Changes to a helical minibinder against a Nitratifractor PIN domain protein

The starting design was a 91-residue helical minibinder, modelled against a PIN domain protein from Nitratifractor sp. Every structure and outcome here reflects how a computational model saw the interface, and none was measured at the bench.

Target sequence: MKVFVDTNIFIDILLDRENFSKNAVLIYKLCENNMLDGYVAPITINNIYYICRKAKHIDDIKEYLADIANIFTVAIMDSNSVRKANKYNINDYEDALQYAIAIQSNCEILITRNTKDFKQLSKIKVLTPEDFLALL

Starting binder sequence: MDKWEARLEELEEKLDNGELTSSDLRRMAMIFFLIMMELAEDGDDEGIEEIREEFFEVAKKYKPNGSRETVDRFERIFEQAYEAIRERRAQ

Folding the sequences together gives this model.
Amino acid sequence: MKVFVDTNIFIDILLDRENFSKNAVLIYKLCENNMLDGYVAPITINNIYYICRKAKHIDDIKEYLADIANIFTVAIMDSNSVRKANKYNINDYEDALQYAIAIQSNCEILITRNTKDFKQLSKIKVLTPEDFLALL
Amino acid sequence: MDKWEARLEELEEKLDNGELTSSDLRRMAMIFFLIMMELAEDGDDEGIEEIREEFFEVAKKYKPNGSRETVDRFERIFEQAYEAIRERRAQ
Repeated sequence: MKVFVDTNIFIDILLDRENFSKNAVLIYKLCENNMLDGYVAPITINNIYYICRKAKHIDDIKEYLADIANIFTVAIMDSNSVRKANKYNINDYEDALQYAIAIQSNCEILITRNTKDFKQLSKIKVLTPEDFLALL
Repeated sequence: MDKWEARLEELEEKLDNGELTSSDLRRMAMIFFLIMMELAEDGDDEGIEEIREEFFEVAKKYKPNGSRETVDRFERIFEQAYEAIRERRAQ
């Protein structure tokens, strides 16, 4: 089962965000143990670094990113990803790119905390970590 | 926990009827792994061993439509996950 994981899920884990990190860690563990085929956008790698560098030591962030690259497939982003992202009526451009990349990678599910950002779109199932775990 | 127990009962019924798909076997493996992690958090070593045995009994009963290669892969994946849990507890 191919699952695409949103940037915020990884940030919730690294920053140990109360009320969100527990289920995010479970998703990460399922991917780490090959129970899920985990996908991540190239832009997620960059955004984790710049968002988290104010709260975490840079060496710890780099180690986390290396682990992500070993566990998850860093999906391909190309000109088609951009063209499709520009056509989706999604306000946050990172979310639009992630949605396009997830479809282009043939992911079955997009896992995110913010399902509202994607609710107009039906090409891929969009679930929170909580909803995904409840539906197993 | 109750949601996963109900899902397992449904999947076990499909197994007994010969209707379990490879996708269903993956779901069972994920559910058993999540239960095992919870038992490890609770310090329940006996429960961990019981869950492992239950998964392998499911895998024995599962009758694939093609080669057994997918089942063998999930057995290896689950065993590796079990070993990782056991190593962490032995520290």

The binder's second helix lay across the target's Leu26, Lys29, Leu30, Asn33, Met35 and Leu36 and its C-terminal Leu136, making contact through Met30, Ile31, Phe33, Leu34 and Met37. From the first helix, Lys3 rested on target Ala134, while Trp4 and Arg7 hydrogen bonded to the backbone at the end of the target chain. From the fourth helix, Ile77 and Ala81 met the target's Asn33 to Met35 stretch, and Arg88 lay near target Lys29. Each variant was built on and compared with the best design so far, called the baseline.

Variant 1. Ala29Glu replaced a small residue in the binder's second helix that only grazed target Met35. The change was computed to be unfavorable. Glu29 reached Met35 no better, and packing was lost between binder Phe33, Met37 and Ile77 and target Lys29, Leu26 and Asn34, respectively. A carboxylate beside a nonpolar side chain may have unsettled the fit.

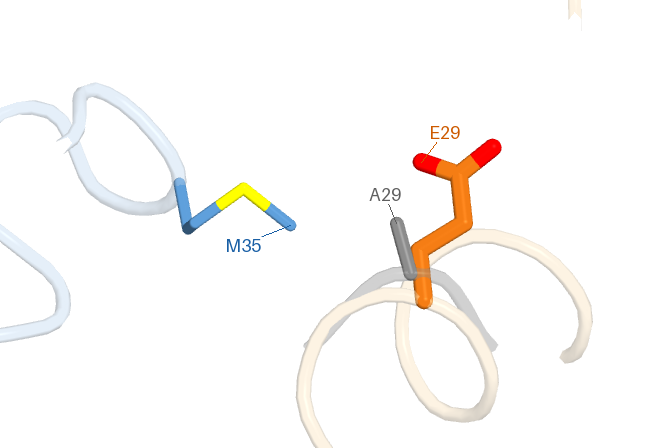
Ala29Glu beside target Met35, with the old side chain in gray, the new one in orange and target residues in blue. Only one of the repeated predictions is pictured each time, with dashes for its possible hydrogen bonds; the text follows the consensus of the predictions, so the two can differ.

Variant 2. Ala81Val enlarged a fourth-helix residue that sat against target Asn33. This variant was a poorer predicted binder. Val81 kept that contact and binder Phe74 gained one with target Met35, but binder Met37 left target Leu26. Branching so near the backbone may have been awkward in this helix.

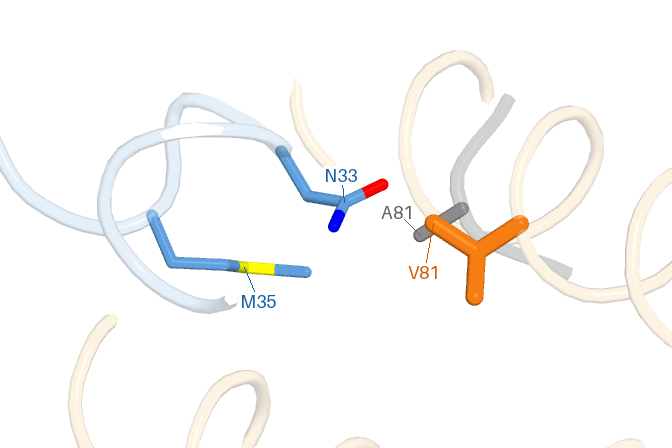
Ala81Val with target Asn33 and Met35.

Variant 3. Phe78Asn altered a fourth-helix residue that brushed target Met35. It was predicted to diminish binding. Asn78 was just as marginal a contact, and binder Trp4 lost its hydrogen bond to target Leu133. The phenyl ring may have mattered more for holding the binder's helices in place than for touching the target.

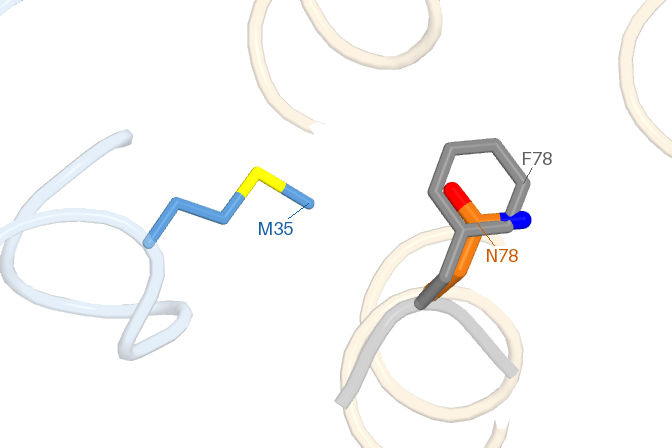
Phe78Asn near target Met35.

Variant 4. Ala29Ile returned to the alanine at the edge of target Met35. Predicted binding was essentially unchanged, and the baseline stood. Ile29 packed against Met35, but binder Met30 stopped doing so, which suggested that one contact had simply been traded for another.

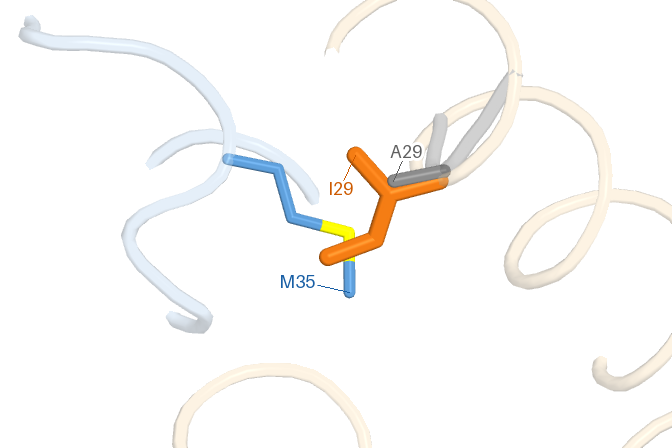
Ala29Ile beside target Met35.

Variant 5. Phe33Thr and Leu34Lys were made together in the second helix. Phe33 had covered target Lys29, Leu30, Asn33 and Met35, and Leu34 had lain on target Leu26 and Leu30. The variant was a far poorer predicted binder. The model could not place it on the target with confidence. Removing a ring and putting a charge against leucines probably spoiled the hydrophobic center, though the two effects could not be separated.

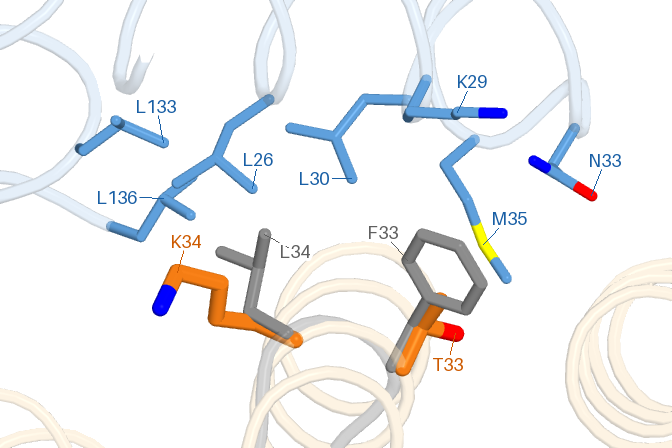
Phe33Thr and Leu34Lys, overlaid on the baseline's pose, with target Leu26, Lys29, Leu30, Asn33, Met35, Leu133 and Leu136.

Variant 6. Ala81Lys put a long, charged side chain where alanine had met target Asn33. The change was computed to be about neutral and was not kept. Lys81 hardly reached Asn33. Binder Arg27 and Phe74 gained packing on target Leu136 and Met35, and binder Arg73 hydrogen bonded to the backbone of target Asn34. Meanwhile binder Phe33 lost target Lys29 and Leu30, and binder Met37 lost target Leu26. Gains and losses may have cancelled, with the flexible lysine able to bend away as valine could not.

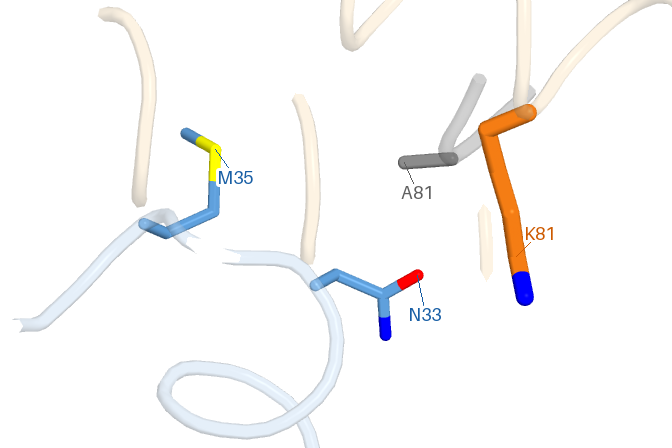
Ala81Lys with target Asn33 and Met35.

Variant 7. Leu34Phe was paired with Ile77Leu. Leu34 had rested on target Leu26 and Leu30, and Ile77 on target Asn34 and Met35. Together the changes were predicted to diminish binding. Phe34 kept both leucines and added target Leu133 and Leu136, while Leu77 retained only Asn34. Binder Trp4 exchanged its hydrogen bond for packing on Leu133 and Leu136, and binder Met37 lost target Leu26. The extra nonpolar contacts apparently did not repay the rearrangement, but neither change could be blamed alone.

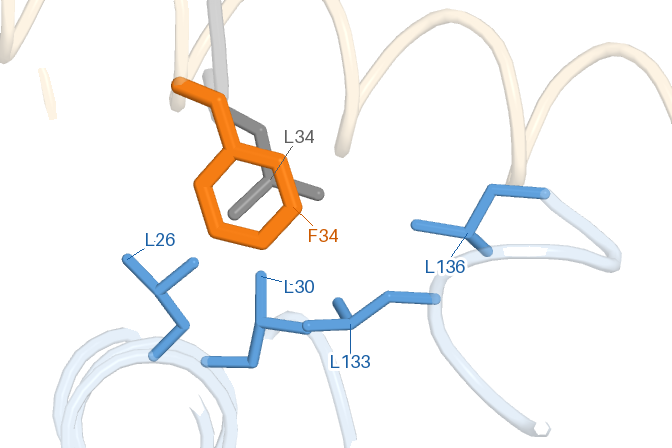
Leu34Phe among target Leu26, Leu30, Leu133 and Leu136.

Variant 8. Ile31Val trimmed a second-helix residue that leaned on target Leu136. Predicted binding stayed about level, so isoleucine remained. Val31 still packed on Leu136, suggesting that the missing methyl group had contributed little.

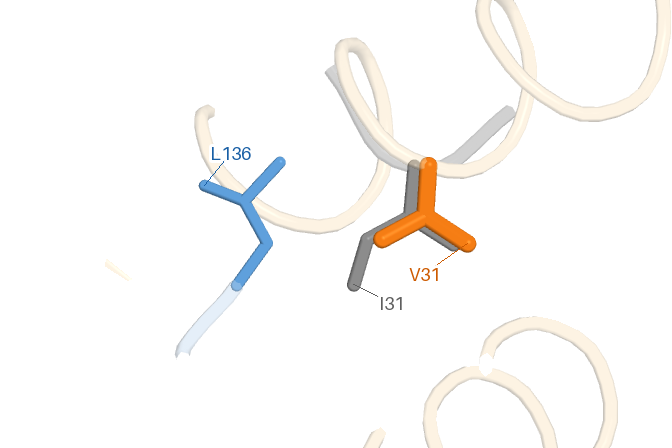
Ile31Val against target Leu136.

Variant 9. Arg7Val and Met30Tyr changed two neighbors of the target's C-terminus. Arg7 had hydrogen bonded to the backbone of target Leu135 and Leu136 and packed on the latter, while Met30 had nestled among target Leu30, Met35, Leu36 and Leu136. The pair was computed to be strongly unfavorable. No reliable bound arrangement emerged. Valine has no side-chain hydrogen bond donor, and a rigid tyrosine may not fit where methionine did, so either or both could have been responsible.

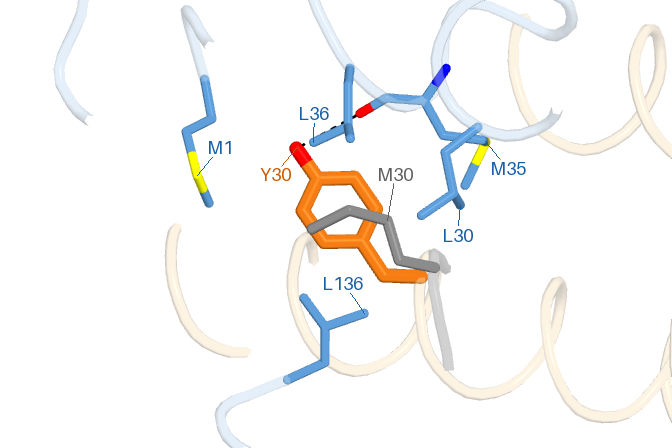
Met30Tyr with target Met1, Leu30, Met35, Leu36 and Leu136.

Variant 10. Arg88Glu reversed the charge of a fourth-helix residue that lay close to the positively charged target Lys29. The change was predicted to boost binding, and this variant became the baseline. Glu88 made only slight contact with Lys29 in this model, so the gain probably came from replacing repulsion with attraction, even without a tight ion pair.

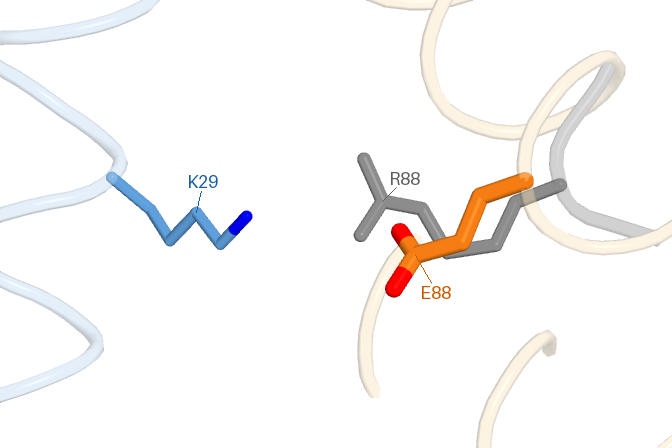
Arg88Glu near target Lys29.

Variant 11. Arg27Ser shortened a second-helix residue that, in the new baseline, hydrogen bonded to the backbone of target Leu136. The variant was neither a better nor a poorer predicted binder, and was set aside. Ser27 made a hydrogen bond to the same residue, and binder Arg26 picked up target Met1. A small donor seemed sufficient here.

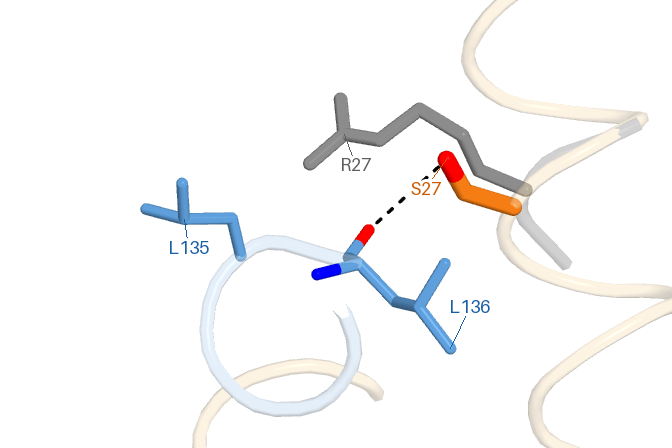
Arg27Ser with target Leu135 and Leu136.

Variant 12. Phe33Trp enlarged the binder ring that spanned target Lys29, Leu30, Asn33 and Met35. It was predicted to diminish binding sharply. Trp33 lost Asn33 but kept the other partners. That loss seemed small for so large an effect, and the bulkier indole may have fitted badly even where it still touched.

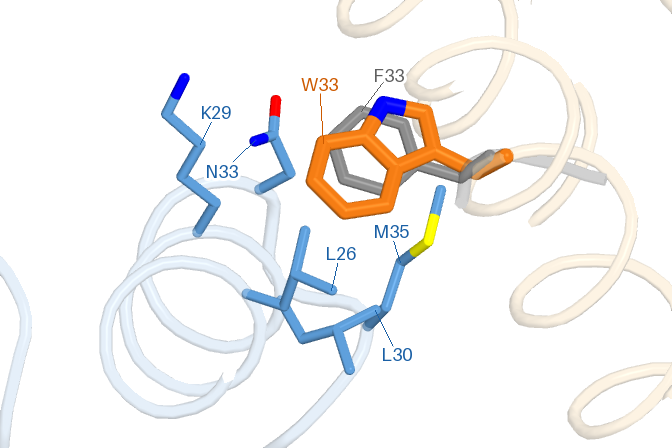
Phe33Trp with target Leu26, Lys29, Leu30, Asn33 and Met35.

Variant 13. Ile31Phe brought an aromatic ring to the position where isoleucine met target Leu136. This was a much poorer predicted binder. Phe31 still packed on Leu136, so the contacts did not explain the drop. Since valine had been tolerated, crowding by the ring was a plausible cause.

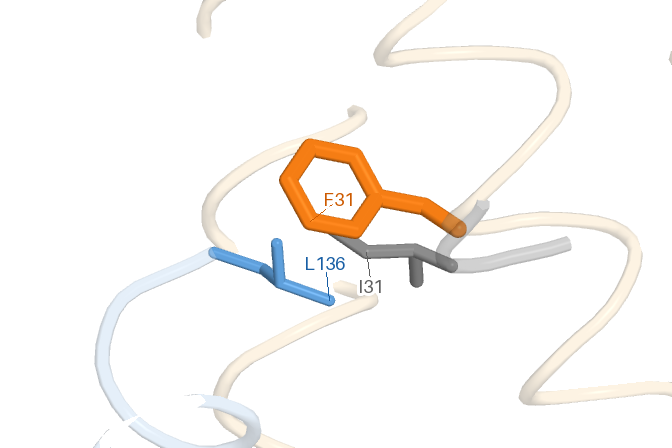
Ile31Phe against target Leu136.

Variant 14. Ala29Phe placed a ring where the binder's alanine had skimmed target Met35. The change was computed to be highly unfavorable. Phe29 scarcely engaged Met35. Binder Phe74 did, but binder Met37 and Ala81 came away from target Leu26 and Asn33. With the earlier variants here, this suggested room for a moderate aliphatic group, but not for a ring or a carboxylate.

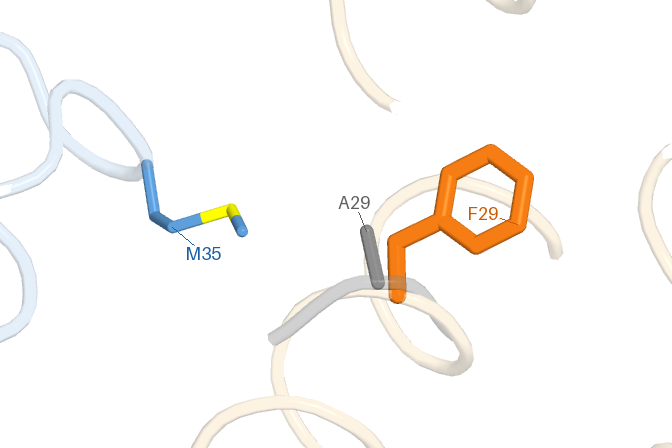
Ala29Phe beside target Met35.

Variant 15. Trp4Phe replaced the first-helix tryptophan that hydrogen bonded to the backbone of target Leu133. It made no clear difference to predicted binding, and tryptophan stayed. Phe4, lacking the indole NH, was barely within reach of Leu133. That hydrogen bond therefore appeared dispensable, and its loss was unlikely to explain variants 3 and 7 by itself.

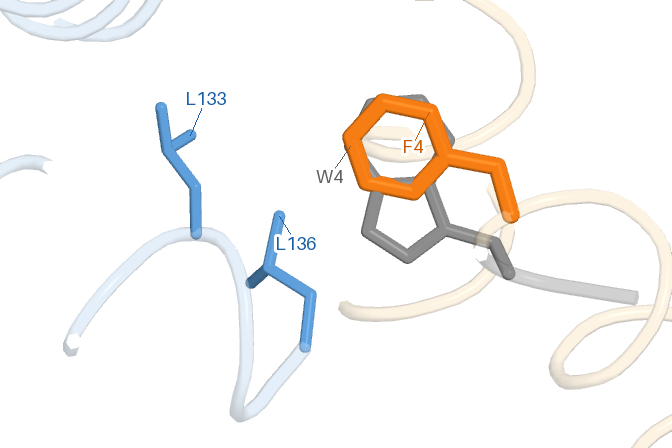
Trp4Phe with target Leu133 and Leu136.

Variant 16. Met37Ile came with Arg68Pro. Met37, in the second helix, had packed on target Leu26 and Lys29, while Arg68, in the fourth, had no lasting contact with the target. The variant was a better predicted binder and became the baseline. Ile37 held Leu26 alone, and Pro68 also stayed clear of the target. A less flexible side chain on Leu26 may have helped, as may a proline stiffening the binder's backbone, but neither change was tried separately.

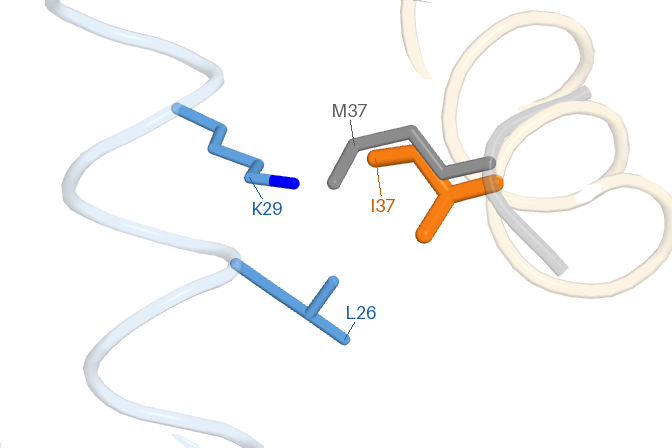
Met37Ile with target Leu26 and Lys29.

Variant 17. Ile31Leu moved the branch point of the binder side chain resting on target Leu136. The change was computed to be roughly neutral and was not adopted. Leu31 kept the contact, while binder Trp4 gained target Leu26 and binder Ile77 lost target Asn34. The position again seemed to accept an aliphatic side chain of modest size.

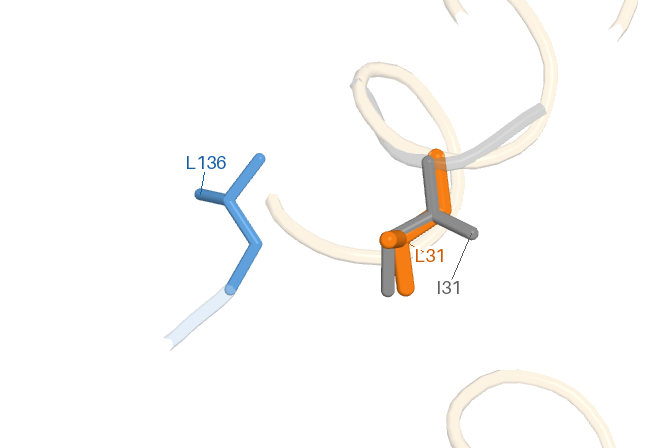
Ile31Leu against target Leu136.

The best design overall was variant 16, carrying Met37Ile, Arg68Pro and Arg88Glu. It was a better predicted binder than the starting design, and its interface was modelled with confidence. In that model Glu88 formed a salt bridge with target Lys29, and binder Leu34 also reached target Leu133.

Final binder sequence: MDKWEARLEELEEKLDNGELTSSDLRRMAMIFFLIMIELAEDGDDEGIEEIREEFFEVAKKYKPNGSPETVDRFERIFEQAYEAIREERAQ

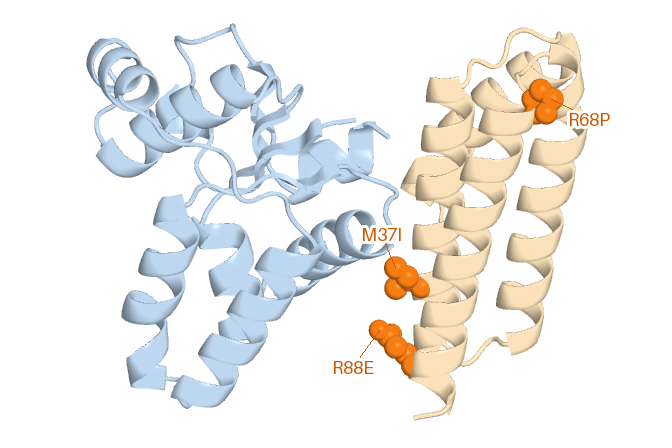
The whole final complex, with the target in pale blue, the binder in pale orange and the side chains that differ from the start as orange spheres.

For this target, the predictions favored a close-fitting nonpolar helix face over Leu26, Leu30, Met35, Leu36, Leu133 and Leu136. Binder Met30, Phe33 and Leu34 carried its center, flanked by Ile37 and a valine, isoleucine or leucine at position 31. Around that face, binder Arg7 hydrogen bonded to the target's C-terminal backbone, and Ile77 and Ala81 rested on the target's Asn33 to Met35 stretch. The evidence for keeping Arg7, Met30, Leu34 and Ile77 came only from paired changes, while binder positions 4 and 27 each tolerated a smaller residue.

The clearest single gain in predicted binding came from an acidic residue at binder position 88, opposite target Lys29. The predictions disfavored aromatic rings at binder positions 29 and 31, tryptophan at 33, glutamate at 29, valine at 81, asparagine in place of Phe78, and making 33 and 34 polar together. Overall, they favored matched size and complementary charge over added bulk.